The target is the HPr-rel-A system PqqD family peptide chaperone from Rubrivivax gelatinosus.

Target sequence: MLWSFASRPALHLRTWDDDASGIGYDERSGDTFVLGALALELIVMLQERGPLAAAAIVEDLALRLGTVQPSLAVDVDAELGHLAARGFVESLPT

Starting minibinder sequence: SRMLLRIIELLKEILRRIKKTDADLSQFFIDFESVKSGIDSILNMLDKLEKDDEEKQRDYLPKFINLVYQMVKIVGDEEAKEMIEEAIRLMENA

Predicted complex (target, then binder):
């Protein structure tokens, strides 16, 4: 299963630090919202390098963090589901 | 400028008022354990924006104003509504 950014026009994101949220703005709807750190990272990664499998996402995050957290794969899967429910990402058939 | 800093202070005051309520503002937050933690994250972002240069303040304050305005509409607090309307007037004149 591959994950993709849901092709939203003009999603603008800003962050201030590693553990802080970002502010997102959707020019199409005028909606403004706040993203936690993992959600923000997933969206940025999929915009830049998607489509990706969850395992590839987890591997990349583990490499960048320098450690492998036992919960990382579960956390990534859960957050992708939350983002999909909100329409930010979508799963693609393999 | 003093107008931009006044706007930031108004937004923080409104958010502190909203934080005390039980209004369901979850629609504005992705990847947060609670609305209260999401509001704390906005307050932190505003603290950092307050110290940023004026060009960044002018660029991002309309996004924060829109966010807070939408929250106030849901909460229905008349004092918060007056405060966000004052922030909007200051932004138009800044």
């Amino acid at each position: 299963m591959l994950w993709s950014f849901a092709s939203r026009p003009a999603l603008h994101l800003r962050t201030w630090d590693d553990d802080a949220s970002g502010i997102g703005y959707d020019e199409r709807s005028g909606d403004t919202f706040v993203l936690g750190a993992l959600a923000l990272e997933l969206i940025v990664m999929l915009q830049e390098r998607g489509p990706l499998a969850a395992a590839a996402i987890v591997e990349d995050l583990a490499l960048r963090l320098g450690t492998v957290q036992p919960s990382l794969a579960v956390d990534v899967d859960a957050e992708l589901g939350h983002l999909a429910a909100r329409g930010f990402v979508e799963s693609l058939p393999t | 400028s003093r107008m931009l800093l006044r706007i930031i202070e108004l937004l923080k005051e409104i958010l502190r008022r909203i934080k005390k309520t039980d209004a369901d503002l979850s629609q504005f937050f992705i990847d947060f354990e609670s609305v209260k933690s999401g509001i704390d994250s906005i307050l932190n972002m505003l603290d950092k924006l307050e110290k940023d240069d004026e060009e960044k303040q002018r660029d991002y304050l309309p996004k924060f104003i829109n966010l807070v305005y939408q929250m106030v509409k849901i909460v229905g607090d008349e004092e918060a509504k007056e405060m966000i309307e004052e922030a909007i007037r200051l932004m138009e004149n800044a």

All structures and mutation effects described here come from computation, and none from experiment.

## Positions 51 and 63

What do the binder mutations Lys51Glu and Lys63Trp do?

They are predicted to boost binding. In helix 3, Lys63 only grazes the target, whereas Trp63 spreads its ring over the target's strand residues His12, Leu13, Arg14, Ile23, Gly24 and Tyr25. Position 51 has no lasting contact before or after, so tryptophan is the likelier cause, though it is not tested alone. This variant becomes the parent, which is replaced only when a variant surpasses it.

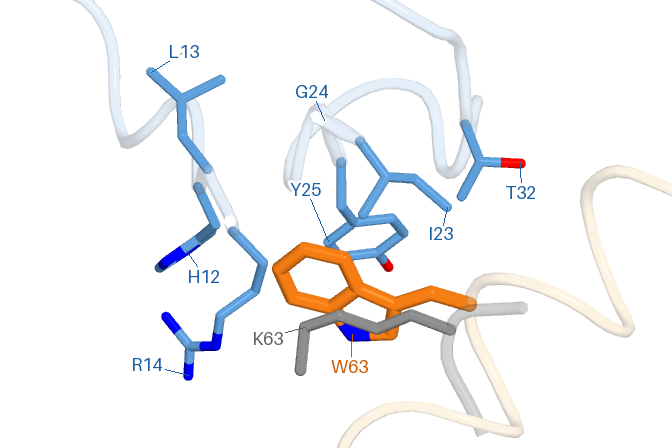
Lys63Trp, with the old side chain gray, the new one orange, and target residues including His12, Arg14, Ile23 and Tyr25 blue. The close-ups each come from a single predicted structure, whose polar contacts are dashed; the discussion ignores those that don't recur across predictions.

## Smaller side chains

How does the parent respond to Gln27Gly, Asp59Ser, Tyr60Gln and Leu67Ala?

The variant is far inferior by the score. Gly27 keeps the backbone hydrogen bond to target Arg86, but target Arg14 loses its salt bridge with Asp59 and its packing against Tyr60. Ala67 hardly reaches target Thr32, and binder Lys48 and Leu49 leave target Trp16. A hydrogen bond from Gln60 to that tryptophan apparently cannot compensate.

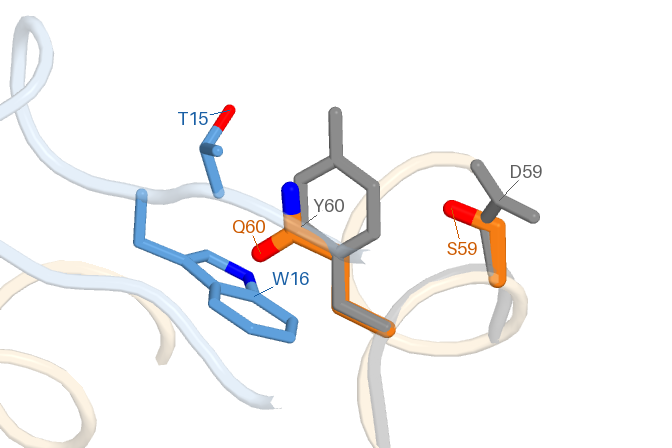
Tyr60Gln and Asp59Ser near target Thr15 and Trp16, with the parent laid onto the new pose.

## Proline in the loop

What follows from Phe32Pro, Ser41Ala, Met45Leu and Trp63Arg?

Together they are predicted to diminish binding sharply. Phe32 lies against target Val34, Leu35 and Gly36, while proline finds no steady partner. Ala41 cannot hydrogen-bond to target Ser21 as serine does, Leu45 shifts away from target Ile23 and Val34, and Arg63 retains only target Tyr25. Losing nonpolar contact in several places probably adds up.

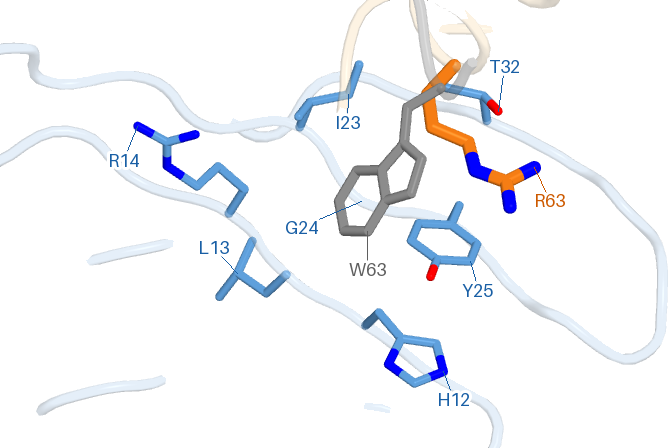
Trp63Arg beside target His12, Arg14, Ile23 and Tyr25.

## Loop phenylalanines

What happens with Phe28Val and Phe32Glu?

By the score, this pair is greatly inferior. Val28 preserves the backbone hydrogen bond to target Val34, but Glu32 only brushes the surface that phenylalanine covers, and binder Asp31 stops packing against target Ala39. A carboxylate plausibly suits the nonpolar patch around target Val34 poorly, although Val28 may share the blame.

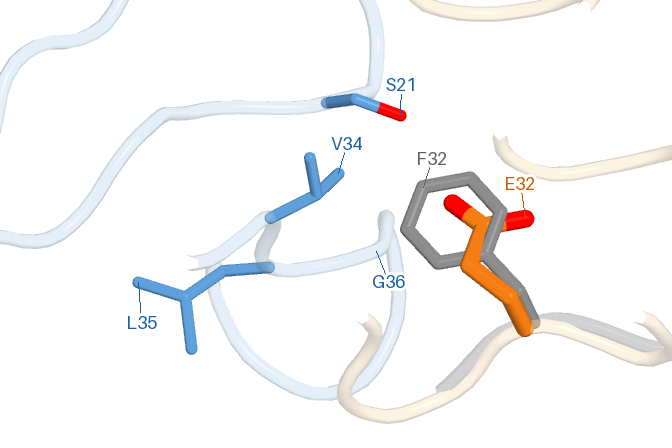
Phe32Glu with target Ser21, Val34, Leu35 and Gly36.

## Across the loop and helices

Where do Phe29Ala, Ser41Leu, Lys48Arg and Tyr60Ser lead?

Predicted binding is much diminished. Ala29 gives up target Val34, and Ser60 scarcely meets target Arg14 and Trp16. Binder Ile30 also loses its backbone hydrogen bonds to target Val34 and Gly36, suggesting a loosened loop. Leu41 swaps a hydrogen bond for packing at target Ser21, while Arg48 keeps the salt bridge to target Asp18 but not Asp19.

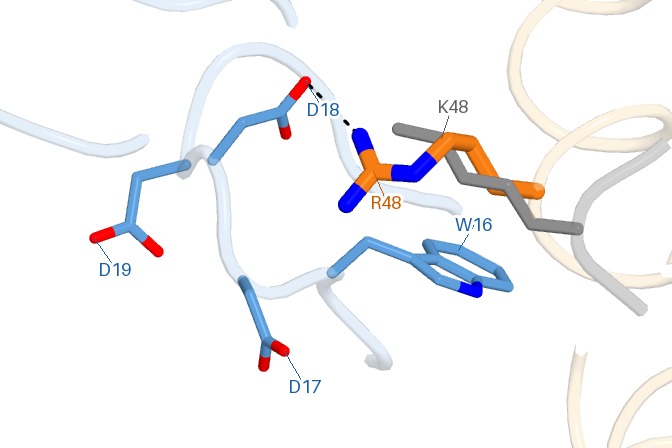
Lys48Arg beside target Trp16, Asp17, Asp18 and Asp19.

## Helical asparagines

Do Asn44His and Asn66Asp make a difference?

The variant is about level with the parent by the score and is not carried forward. Position 44 has little contact in either form. Asp66 keeps the hydrogen bond to target Thr32 but loses the one to the backbone of target Gly30, which therefore seems dispensable.

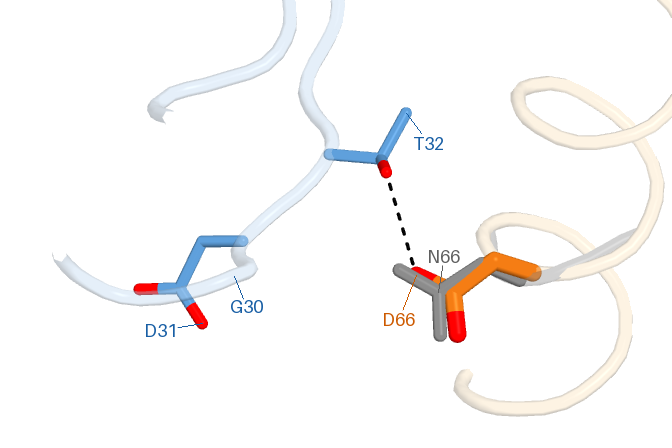
Asn66Asp with target Gly30, Asp31 and Thr32.

## Leucine at 28 and 48

How do Phe28Leu and Lys48Leu fare?

They are predicted to diminish binding. Leu28 maintains the backbone bond to target Val34. Leu48 still rests on target Trp16, but puts an uncharged side chain against target Asp18 and Asp19, where lysine forms salt bridges. That lost charge pairing is a reasonable explanation, though removing the ring at 28 may also matter.

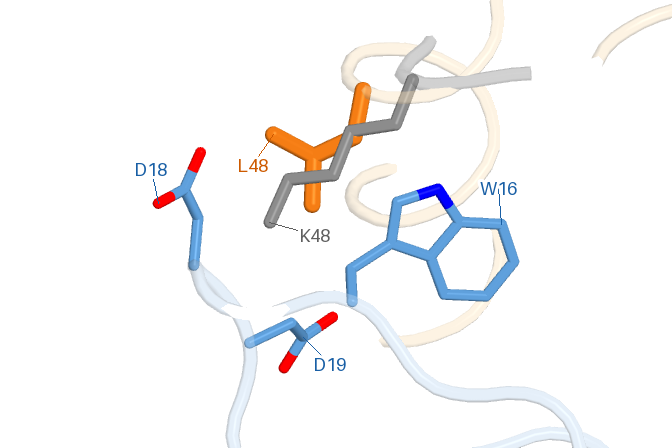
Lys48Leu next to target Trp16, Asp18 and Asp19.

## Relocating a ring

What comes of pairing Phe32Met with Leu67Phe?

The result is far inferior by the score. Phe67 extends the packing from target Thr32 to Phe33 and Val34, but Met32 only skims target Val34, Leu35 and Gly36. The added contact on helix 3 may fail to repay the loss in the loop, or the larger ring may itself fit poorly.

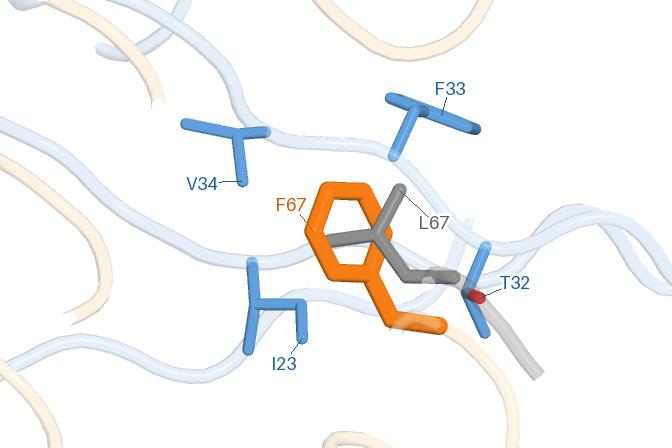
Leu67Phe among target Ile23, Thr32, Phe33 and Val34.

## Exchanging aromatics

What is the effect of Phe28Trp and Trp63Tyr?

Predicted binding is essentially unchanged, and the parent stays. Trp28 makes the same backbone bond to target Val34. Tyr63 loses target Leu13 and Gly24, yet still covers His12, Arg14, Ile23 and Tyr25 and adds a hydrogen bond to Arg14. Both binder positions appear to accept another aromatic ring.

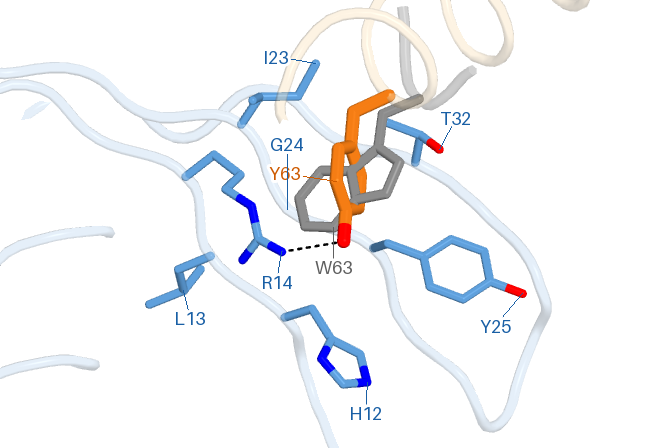
Trp63Tyr against target His12, Arg14, Ile23 and Tyr25.

## Changing side-chain length

What about Ser26Gln, Asp31Glu, Ile42Thr and Leu49Val?

This variant is greatly inferior by the score and cannot be placed reliably on the target, so its contacts are unknown. In the parent, Asp31 hydrogen-bonds to the backbone of target Leu38 and Ala39, at the start of a helix. The longer glutamate might spoil that fit while still repelling target Glu79, but the other mutations cannot be ruled out.

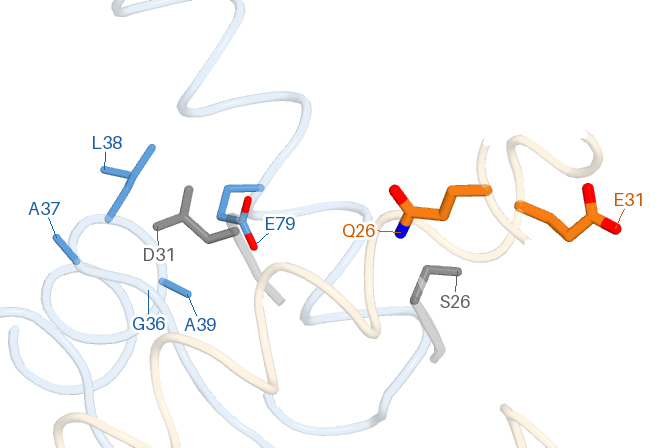
Asp31Glu and Ser26Gln laid onto the parent's pose, with target Gly36, Leu38, Ala39 and Glu79.

## Along helices 2 and 3

How do Ser41Leu, Lys48Trp, Tyr60Asp and Trp63Ile compare with the parent?

They are predicted to diminish binding strongly. Ile63 holds only Arg14 and Ile23 of the target patch that tryptophan covers. Trp48 forfeits lysine's salt bridges and its contact with target Trp16, Leu41 drops the hydrogen bond to target Ser21, and binder Asp31 loses its bonds to the target backbone. A new salt bridge from Asp60 to target Arg14 seems too little in return.

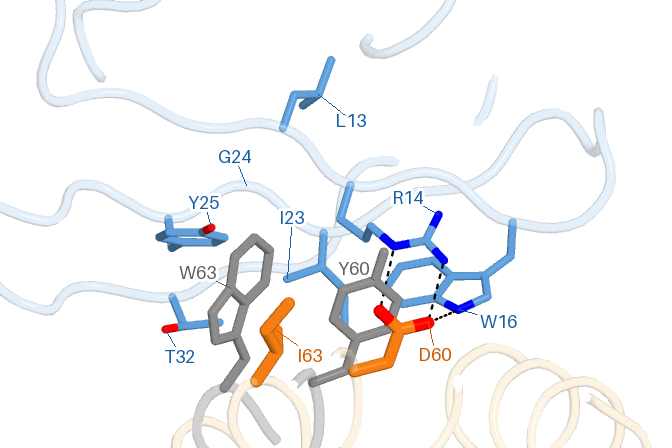
Trp63Ile and Tyr60Asp with target Arg14, Trp16, Ile23 and Tyr25.

## Around target Trp16

What do Met45Leu, Asp52Ser, Tyr60Trp and Phe64His bring?

The score rates this variant inferior. Leu45 stays on target Trp16 but lacks methionine's reach to target Gly22, Ile23 and Val34. Target Trp16 also loses the hydrogen bond from Asp52 and the packing from Phe64. Although Trp60 adds contact with target Thr15, the thinner nonpolar cluster probably counts for more.

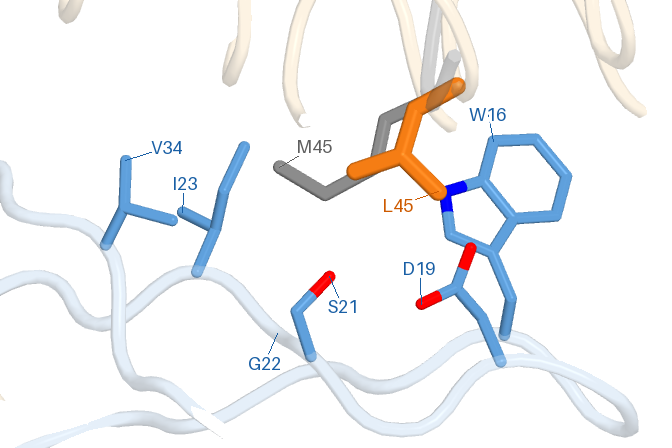
Met45Leu amid target Trp16, Asp19, Gly22, Ile23 and Val34.

## Adjacent leucines

What results from Asp31Leu, Phe32Leu, Lys48Arg and Tyr60Trp?

Binding is predicted to diminish greatly, and no trustworthy pose emerges to show why. One possibility lies at position 31, where a leucine side chain cannot form aspartate's hydrogen bonds to the backbone of target Leu38 and Ala39.

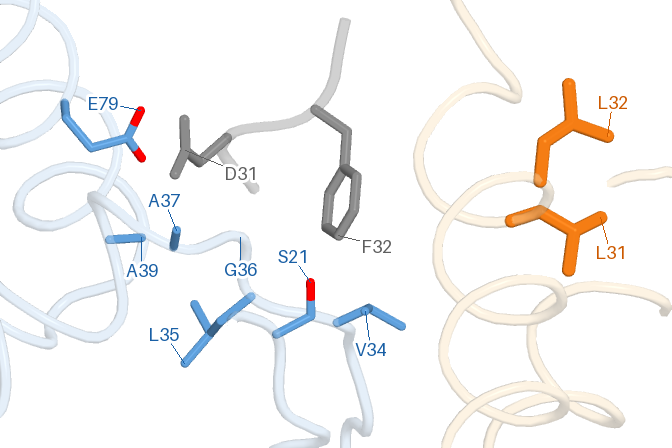
Asp31Leu and Phe32Leu laid onto the parent's pose, near target Val34, Gly36, Ala39 and Glu79.

## Acids on helix 2

How does the binder do with Asn44Asp, Lys48Glu, Phe64Tyr and Leu67Met?

It is far inferior by the score, with a placement too uncertain to read contacts from. In the parent, Asn44 sits near target Asp19, and Lys48 pairs with target Asp18 and Asp19. Acids at these binder positions would be expected to repel that stretch, though the helix 3 mutations may contribute too.

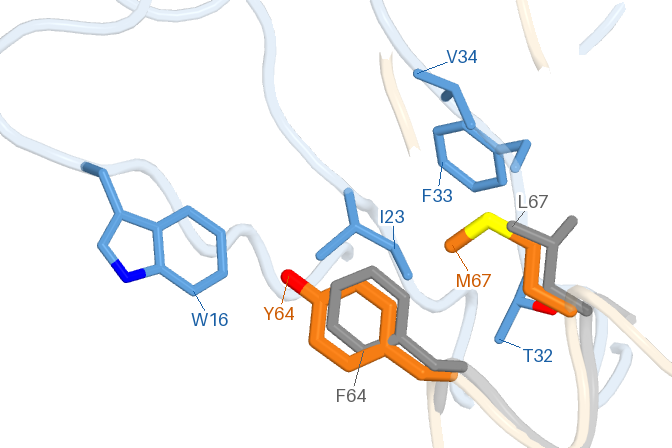
Leu67Met and Phe64Tyr laid onto the parent's pose, with target Trp16, Ile23, Thr32 and Val34.

## Positions 41, 44, 59 and 64

What changes with Ser41Leu, Asn44His, Asp59Ser and Phe64Met?

These mutations are predicted to diminish binding. Met64 leaves target Trp16 and only grazes target Ile23, while binder Leu49 and Asp52 also let go of that tryptophan. Leu41 loses the hydrogen bond to target Ser21, His44 has no stable partner, and Ser59 trades a salt bridge with target Arg14 for hydrogen bonds. Poorer coverage of target Trp16 is again a plausible cause.

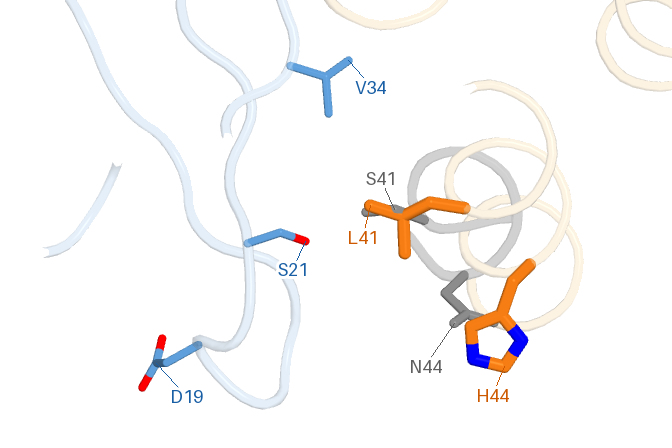
Ser41Leu and Asn44His near target Asp19, Ser21 and Val34.

## Valine and glutamine

Where do Phe32Val and Leu67Gln leave the design?

They leave it much inferior by the score. Gln67 adds hydrogen bonds to target Thr32 and the backbone of target Phe33, but the short Val32 hardly reaches target Val34 and Gly36. As with Phe32Met and Leu67Phe, extra contact at 67 does not appear to offset lost packing at 32.

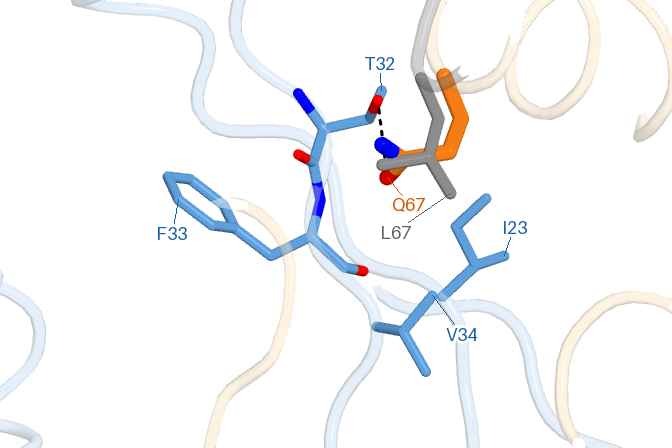
Leu67Gln beside target Ile23, Thr32, Phe33 and Val34.

## Positions 28, 41, 42 and 67

Do Phe28Tyr, Ser41Lys, Ile42Leu and Leu67Ile shift the balance?

The score finds little to separate variant and parent, so the parent is kept. Tyr28 and Leu42 preserve the contacts with target Val34, and Ile67 lies against target Thr32 and Phe33. Lys41 replaces the hydrogen bond to target Ser21 with a salt bridge to target Asp19, while binder Leu49 slips off target Trp16. Gains and losses may roughly cancel.

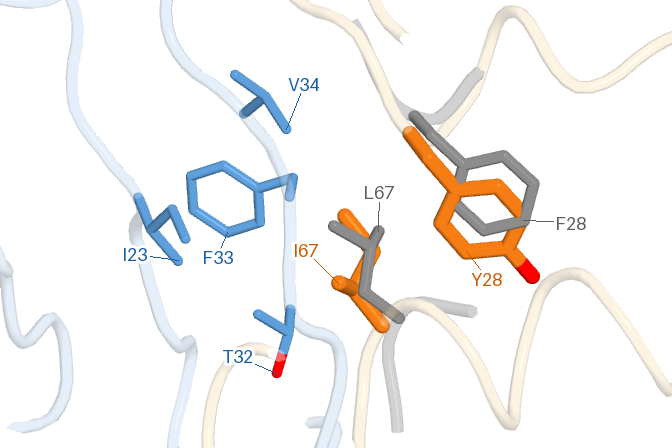
Leu67Ile and Phe28Tyr with target Ile23, Thr32, Phe33 and Val34.

## Other rings at 32 and 64

How does the combination of Gln27Asp, Phe32His, Lys48Leu and Phe64Trp perform?

It is predicted to diminish binding steeply. Asp27 and Trp64 keep their predecessors' contacts, but the more polar His32 retains only target Val34, and Leu48 has no salt bridges. Binder Leu49 and Asp52 also disengage from target Trp16. These losses probably act together.

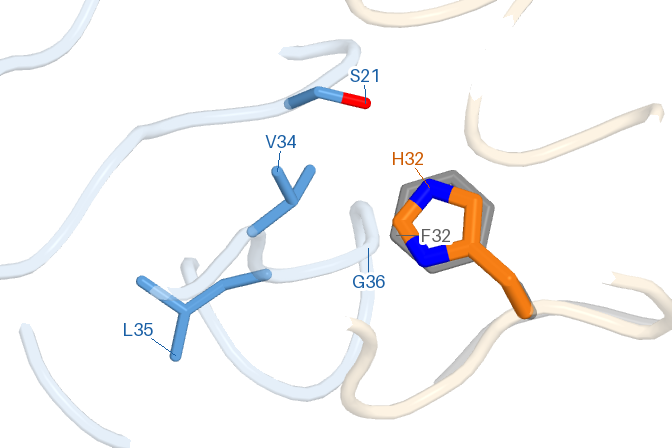
Phe32His next to target Ser21, Val34, Leu35 and Gly36.

## An amide in the loop

What do Asp31Asn, Phe32Leu, Ile42Thr and Lys56Val do together?

The variant is superior by the score and becomes the parent. Asn31 keeps the hydrogen bonds to the backbone of target Leu38 and Ala39, and bonds to target Glu79, where aspartate faces a like charge. Leu32 packs only against target Val34, Thr42 just brushes that valine, and Val56 grazes target Arg14. Binder Lys48 now pairs with target Asp17 in place of Asp18. Relieving the repulsion plausibly outweighs the reduced packing, although no variant isolates Asp31Asn.

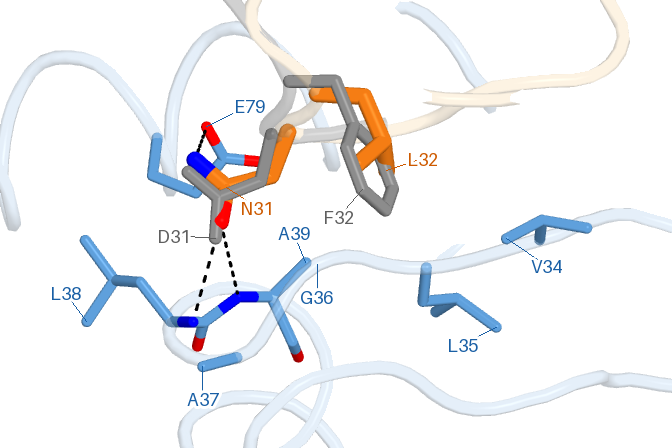
Asp31Asn and Phe32Leu with target Val34, Gly36, Leu38, Ala39 and Glu79.

## What this target wants

The best design carries Asp31Asn, Phe32Leu, Ile42Thr, Lys51Glu, Lys56Val and Lys63Trp. It is far superior to the start by the score, and its interface is predicted with confidence.

Final sequence: SRMLLRIIELLKEILRRIKKTDADLSQFFINLESVKSGIDSTLNMLDKLEEDDEEVQRDYLPWFINLVYQMVKIVGDEEAKEMIEEAIRLMENA

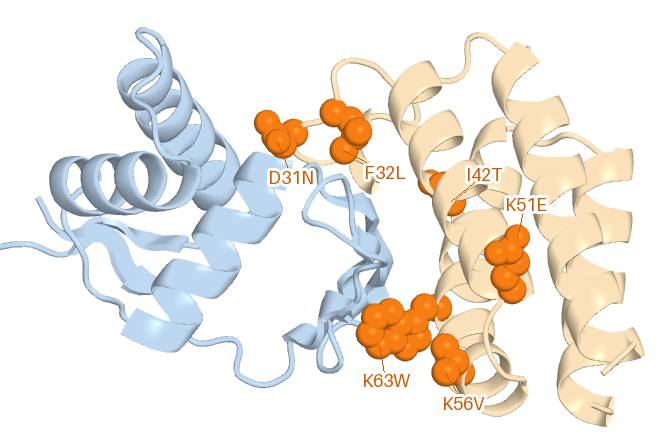
The final complex, with the target pale blue, the binder pale orange and side chains that differ from the start as orange spheres.

The predictions favor a binder loop whose backbone pairs with target Val34 and Gly36 through positions 28 and 30, with Ile30 tucked against target Phe33, Leu35, Arg86 and Phe88. Aromatics suit 28 and 29, and 31 does best as a short, neutral hydrogen-bonding residue. Position 32 appears to want hydrophobic bulk: every variant replacing phenylalanine falls far behind except the one that includes both Leu32 and Asn31.

On the helices, they favor tryptophan or tyrosine at 63 over the target's strands, with Met45, Leu49, Tyr60 and Phe64 surrounding target Trp16, Lys48 facing the target's acidic loop, and leucine or isoleucine at 67 against target Thr32. They argue against acids facing target Asp17 to Asp19 or Glu79, and against giving up broad ring packing for scattered polar contacts. Since every variant combines mutations, each of these preferences remains an inference.